Scientist: The target is an ABM domain-containing protein from Acidothermus, possibly just one domain of it, and the binder is a 90-residue minibinder.

Target sequence: MWEARIHRGQLDEFCVWVRDAAWPQYRAAPGFCGGELYRSDEQSRAVVVSRWTDADALADGNNWFDLGAERFCAGDAKAWEFTVVPVE

Starting binder: MVAVIYVNPDGSVEIYTKEDNEEEKKYIREVLLEALKEMSGDIRRSLEYMETITGTIRVGDFLLEYRIVPMANGSAWIYIRIRRLSSSSQ

The predicted pose of the binder on its target:
Amino acid sequence: MWEARIHRGQLDEFCVWVRDAAWPQYRAAPGFCGGELYRSDEQSRAVVVSRWTDADALADGNNWFDLGAERFCAGDAKAWEFTVVPVE
Amino acid sequence: MVAVIYVNPDGSVEIYTKEDNEEEKKYIREVLLEALKEMSGDIRRSLEYMETITGTIRVGDFLLEYRIVPMANGSAWIYIRIRRLSSSSQ
Repeated sequence: MWEARIHRGQLDEFCVWVRDAAWPQYRAAPGFCGGELYRSDEQSRAVVVSRWTDADALADGNNWFDLGAERFCAGDAKAWEFTVVPVE
Repeated sequence: MVAVIYVNPDGSVEIYTKEDNEEEKKYIREVLLEALKEMSGDIRRSLEYMETITGTIRVGDFLLEYRIVPMANGSAWIYIRIRRLSSSSQ
């Protein structure tokens, strides 16, 4: 999970970059299992969730995202790794 | 090593790397700027046809594997994996 405050007025452009550039890169990466992009206009924030088959796939397939997102971030981005816990 | 480059519609470029050493960072940026000259044809084709183009080029001691992704606003986003070629000669 990746989260950042986006420069005011750039949230739409960030979302375009995610759809046009980042997602094709994810879809091409071995072990990518899907994900979502979330936005808050009120907070000028975005969250990107990406799911991966294992930690090595994540490390190799996601080592560019923070570099690509850097131009849009108004402050330090935060990232966390989580393991899925079944609830059903 | 990984780098990300934006080529904006006005021709300006933004280069992002994770290298912390300032001397190495400057050197890598010079390598990447030279690489952009070699990629210029692929960048134009990627934007013209709106298709991802991949390739490999050598700049000095570095092998660069690149992926050029066209964006709807006319920018190109470029992912580059950089490897230093080892030399066994001494």

Where does the binder sit?

Colleague: Its sheet lies against a mostly helical site, including the target's W17, A21, Q25, L67, G68 and R71, plus loop residues N63 and W64. All structures and binding changes here are computed, and none is confirmed by measurement.

Scientist: The binder's E14, on strand 2, forms a salt bridge with the target's R71. What does E14Q do?

Colleague: Computed binding goes down. Q14 still hydrogen-bonds to that arginine, but a neutral amide probably cannot replace the charge attraction.

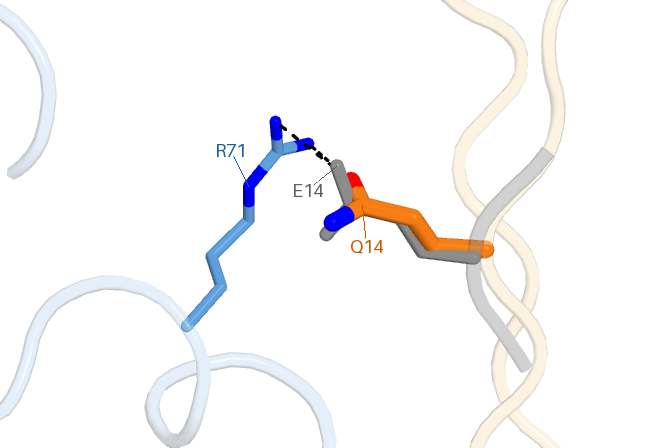
E14Q beside the target's R71, with the old side chain gray, the new one orange and target residues blue. These views use one predicted model apiece and draw its polar contacts as dashes; the description keeps to bonds found in a majority of the models.

Scientist: And E14D, Y16V and T17M together? Besides that bridge, the binder's Y16, on strand 2, packs against the target's L67, E70 and R71, while its loop residue T17 grazes L67.

Colleague: This variant scores below the working design, still the starting sequence. D14 keeps the bridge and M17 remains peripheral, but V16 reaches only L67, and the binder's V4 loses the target's G68. Losing the broad ring may matter, though it isn't isolated.

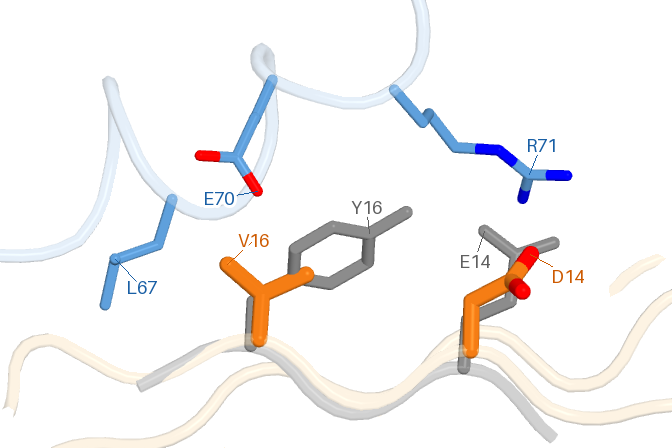
Y16V and E14D with the target's L67, E70 and R71.

Scientist: What about Y16N, R67E and P70S? Besides that tyrosine, they replace the binder's R67, which brushes the target's Q25 and A28, and P70, which has no lasting contact, both on strand 4.

Colleague: The modelled interface deteriorates. N16 packs against the target's L67 and hydrogen-bonds to its backbone, E67 bonds to Q25, and S70 stays uninvolved. Those bonds may not repay the tyrosine's lost packing.

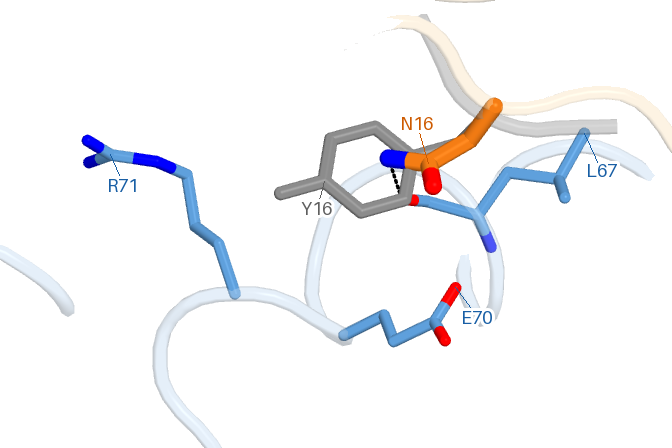
Y16N with the target's L67, E70 and R71.

Scientist: The binder's Y6, on strand 1, packs against the target's W17, G68 and R71, hydrogen-bonding to W17 and the G68 backbone. How does Y6K fare?

Colleague: The calculation disfavors it. K6 gives up those contacts and puts positive charge near the target's R71, so repulsion probably compounds the loss. Packing shifts elsewhere, and the binder's N8 loses its bond to that arginine.

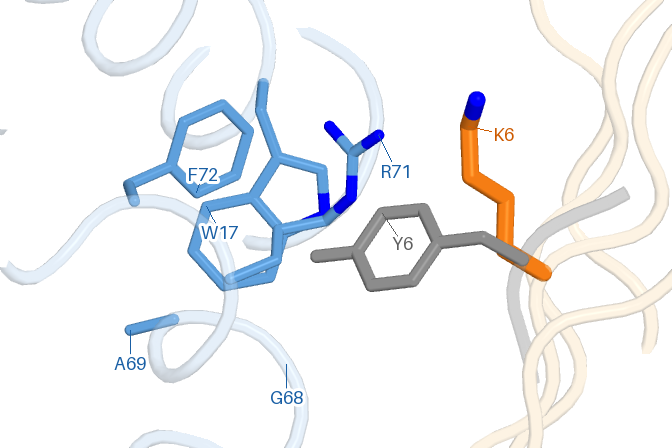
Y6K with the target's W17, G68, R71 and F72.

Scientist: Suppose E14D joins M71R and W77Y. E14 makes the salt bridge; the binder's M71, on strand 4, rests on the target's W17; and W77, on strand 5, covers W17, A21, Q25 and W64.

Colleague: Computed binding goes down sharply, and no reliable placement emerges. Charge in a hydrophobic contact could be costly at binder position 71, but the substitutions can't be separated.

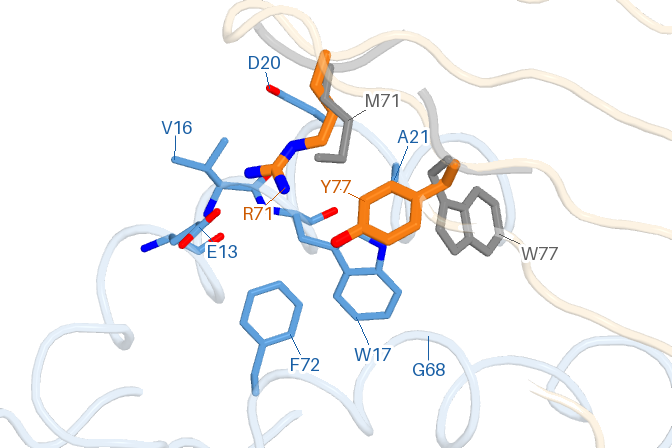
W77Y and M71R, overlaid on the earlier pose, near the target's W17, D20 and A21.

Scientist: And T17I, G55R and Y79F? The binder's T17 skims the target's L67, G55 on strand 3 has no regular partner, and Y79 on strand 5 packs against Q25 and W64.

Colleague: Computed binding is about level, so the working design stays. I17 and R55 remain peripheral. F79 adds the target's A21 and W77 gains packing, while Y6 loses the target's W17 and V4 loses G68. Gains and losses may cancel.

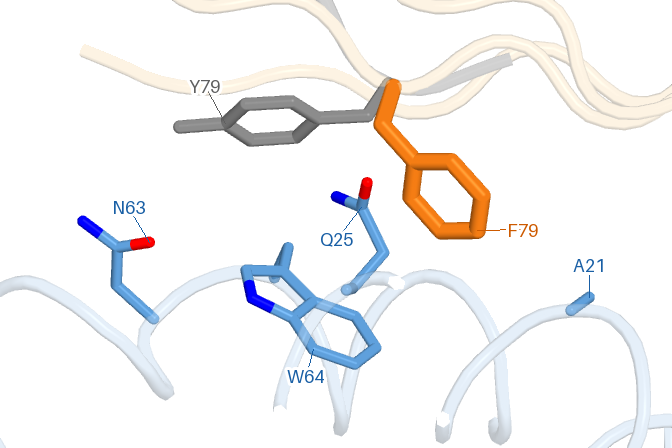
Y79F with the target's A21, Q25 and W64.

Scientist: Take Y16L, K18E and A72Y. Y16 covers the target's L67, E70 and R71. In the binder's loops, K18 salt-bridges to D66, bonds to the N63 backbone and packs against L67, while A72 grazes D20.

Colleague: The variant scores far below the working design, with no dependable binding arrangement. E18 might repel the target's D66, though the other substitutions could contribute.

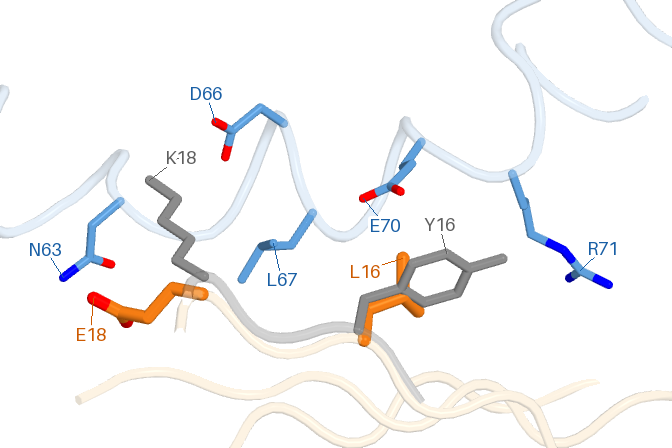
Y16L and K18E, overlaid on the earlier pose, near the target's D66, L67 and R71.

Scientist: What about V4Y, Y6K and Y16K? The binder's V4, on strand 1, sits against the target's L67 and G68, and both tyrosines contact its R71.

Colleague: The calculation strongly disfavors them and cannot place the binder confidently. Lysines flanking that arginine could repel it, and Y4 may be too bulky.

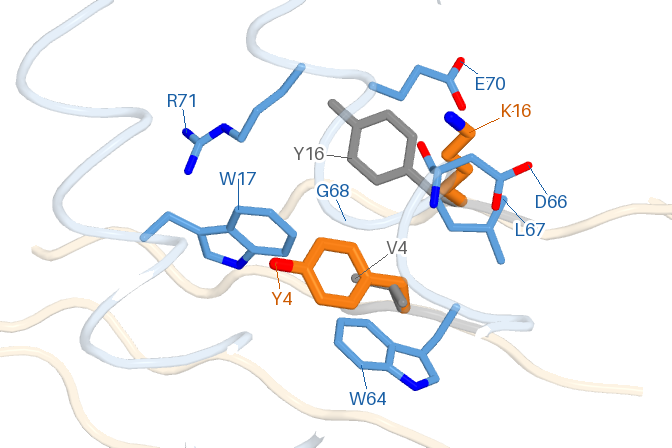
V4Y and Y16K, overlaid on the earlier pose, near the target's L67, G68 and R71.

Scientist: And V4N, Y6F and Y79R? The old residues pack against the target's L67 and G68; W17, G68 and R71; and Q25 and W64, respectively.

Colleague: Computed binding goes down. N4 keeps its packing and bonds to the G68 backbone, while R79 bonds to Q25 and still touches W64. F6 retains its packing and adds the target's F72, but lacks tyrosine's hydrogen bonds. That loss is one possible cause, as is greater polarity at the other positions.

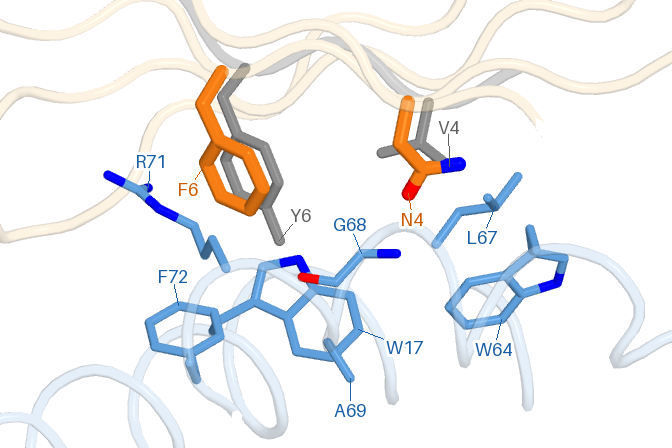
Y6F and V4N with the target's W17, L67, G68 and R71.

Scientist: How about Y6R, R67N and Y79E? Y6 lies between the target's W17 and R71, the binder's R67 brushes Q25 and A28, and Y79 covers Q25 and W64.

Colleague: The modelled interface deteriorates severely, leaving no trustworthy pose. Trading both rings for charges plausibly removes too much packing.

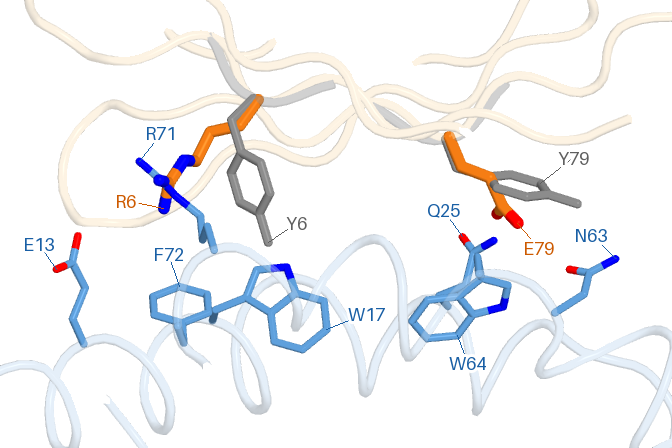
Y6R and Y79E, overlaid on the earlier pose, near the target's W17, W64 and R71.

Scientist: What does Y6D do alone, replacing the ring that contacts the target's W17, G68 and R71?

Colleague: It scores far below the working design, and the placement becomes uncertain. Since lysine also loses here, the position probably needs the tyrosine's size and packing more than either charge.

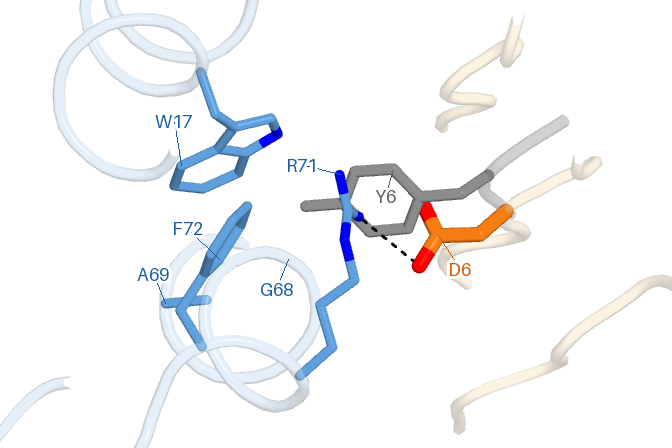
Y6D with the target's W17, G68 and R71.

Scientist: And W77Y alone? The tryptophan packs against the target's W17, A21, Q25 and W64.

Colleague: Computed binding goes up, and this becomes the working design. Y77 gives up W64 but keeps W17 and A21, and hydrogen-bonds to Q25. A ring with a polar tip seems to suit this mixed surface, so the earlier variant containing it probably suffers from its other substitutions.

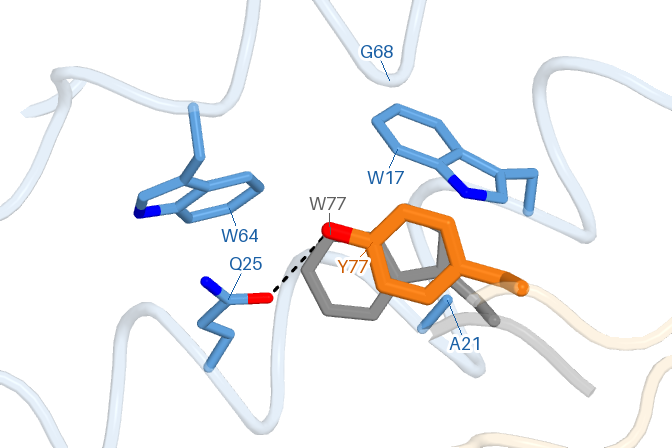
W77Y with the target's W17, A21, Q25 and W64.

Scientist: On that background, what about Y16D, K18L and S75Y? Y16 covers the target's L67, E70 and R71, K18 engages N63, D66 and L67, and the binder's S75, on strand 5, grazes R71.

Colleague: The calculation disfavors this heavily and finds no convincing pose. D16 removes a ring and could repel the target's E70, while L18 cannot hydrogen-bond to D66. Either might contribute.

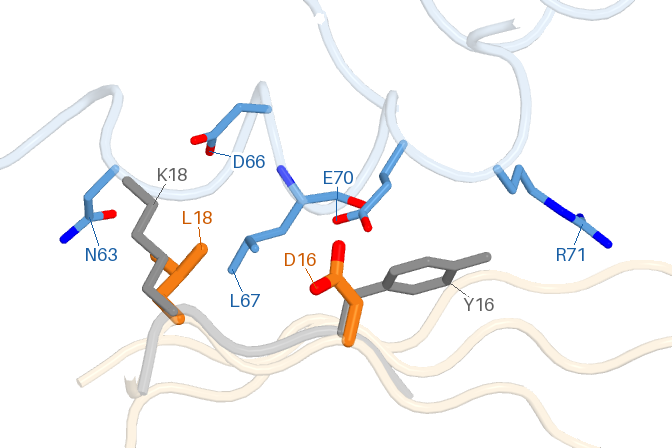
K18L and Y16D, overlaid on the earlier pose, near the target's D66, L67 and E70.

Scientist: The binder's M71 rests on the target's W17. What happens with M71W?

Colleague: The modelled interface deteriorates. W71 touches the target's E13, W17, A21 and F72, yet the binder's N73 loses a hydrogen bond to E13. The bulky indole may disturb its neighbors.

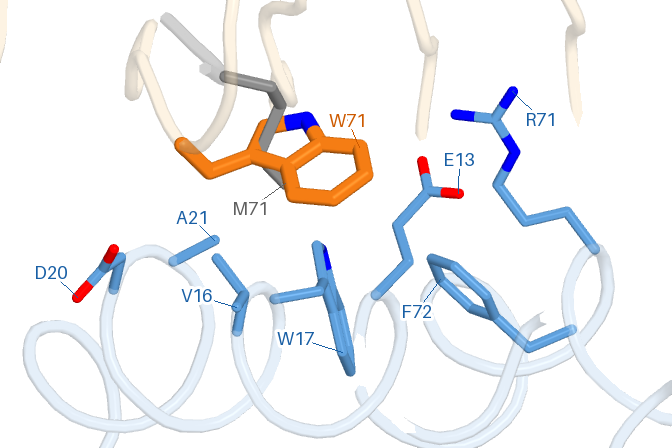
M71W with the target's E13, W17, A21 and F72.

Scientist: And E14F, T17W and K18A? The binder's E14 pairs with the target's R71, T17 skims L67, and K18 engages N63, D66 and L67.

Colleague: Computed binding goes down steeply, with no credible placement. Neither F14 nor A18 can form a salt bridge, which may explain it, though the added tryptophan could also interfere.

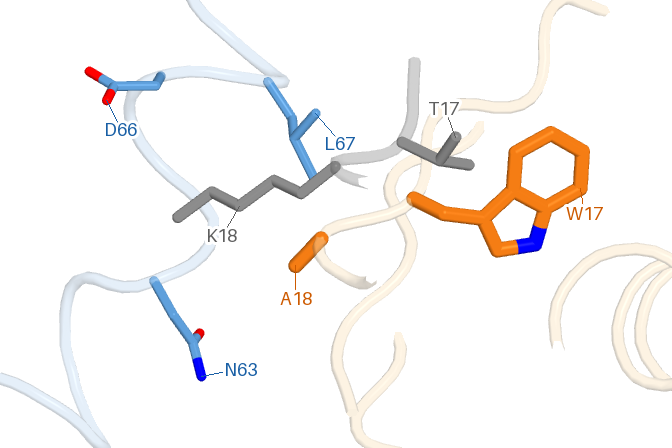
K18A and T17W with the target's N63, D66 and L67.

Scientist: What about N8I, K18H and M71F? The binder's N8, on strand 1, hydrogen-bonds to the target's R71, K18 engages N63, D66 and L67, and M71 rests on W17.

Colleague: The calculation favors this variant, which becomes the working design. I8 only brushes the arginine. H18 loses the salt bridge and N63 bond, but hydrogen-bonds to D66 and packs against D66 and L67. F71 covers the target's V16 and W17, perhaps fitting where tryptophan is too large. No single substitution can take the credit.

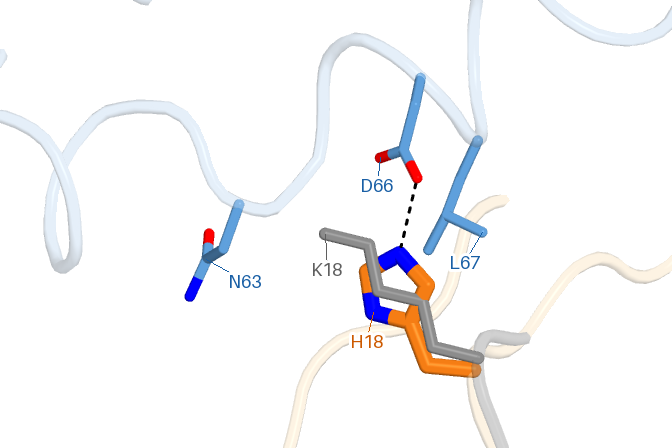
K18H with the target's N63, D66 and L67.

Scientist: Which design comes out best overall?

Colleague: That one, carrying N8I, K18H, M71F and W77Y. It scores far above the start, with a confidently predicted interface.

Final binder: MVAVIYVIPDGSVEIYTHEDNEEEKKYIREVLLEALKEMSGDIRRSLEYMETITGTIRVGDFLLEYRIVPFANGSAYIYIRIRRLSSSSQ

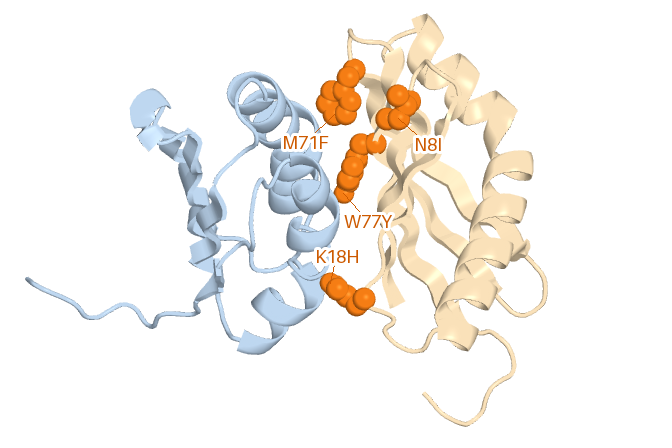
The final complex, with the target pale blue, the binder pale orange and side chains that differ from the start as orange spheres.

Scientist: So what does this target want from a binder?

Colleague: The predictions favor aromatic packing with well-placed polar partners. Single substitutions support tyrosine at binder position 6, against the target's W17, G68 and R71; an acid at 14, pairing with R71; and tyrosine at 77, covering W17 and A21 while bonding to Q25.

With less certainty, they favor valine at 4 and tyrosine at 16 around the target's L67, a hydrogen-bonding partner for D66 such as histidine at 18, phenylalanine at 71 against V16 and W17, and a ring at 79 against Q25 and W64.

They disfavor either charge at binder position 6, neutralizing 14 and tryptophan at 71, and every variant replacing Y16 scores lower. Extra contacts alone do not ensure better computed binding.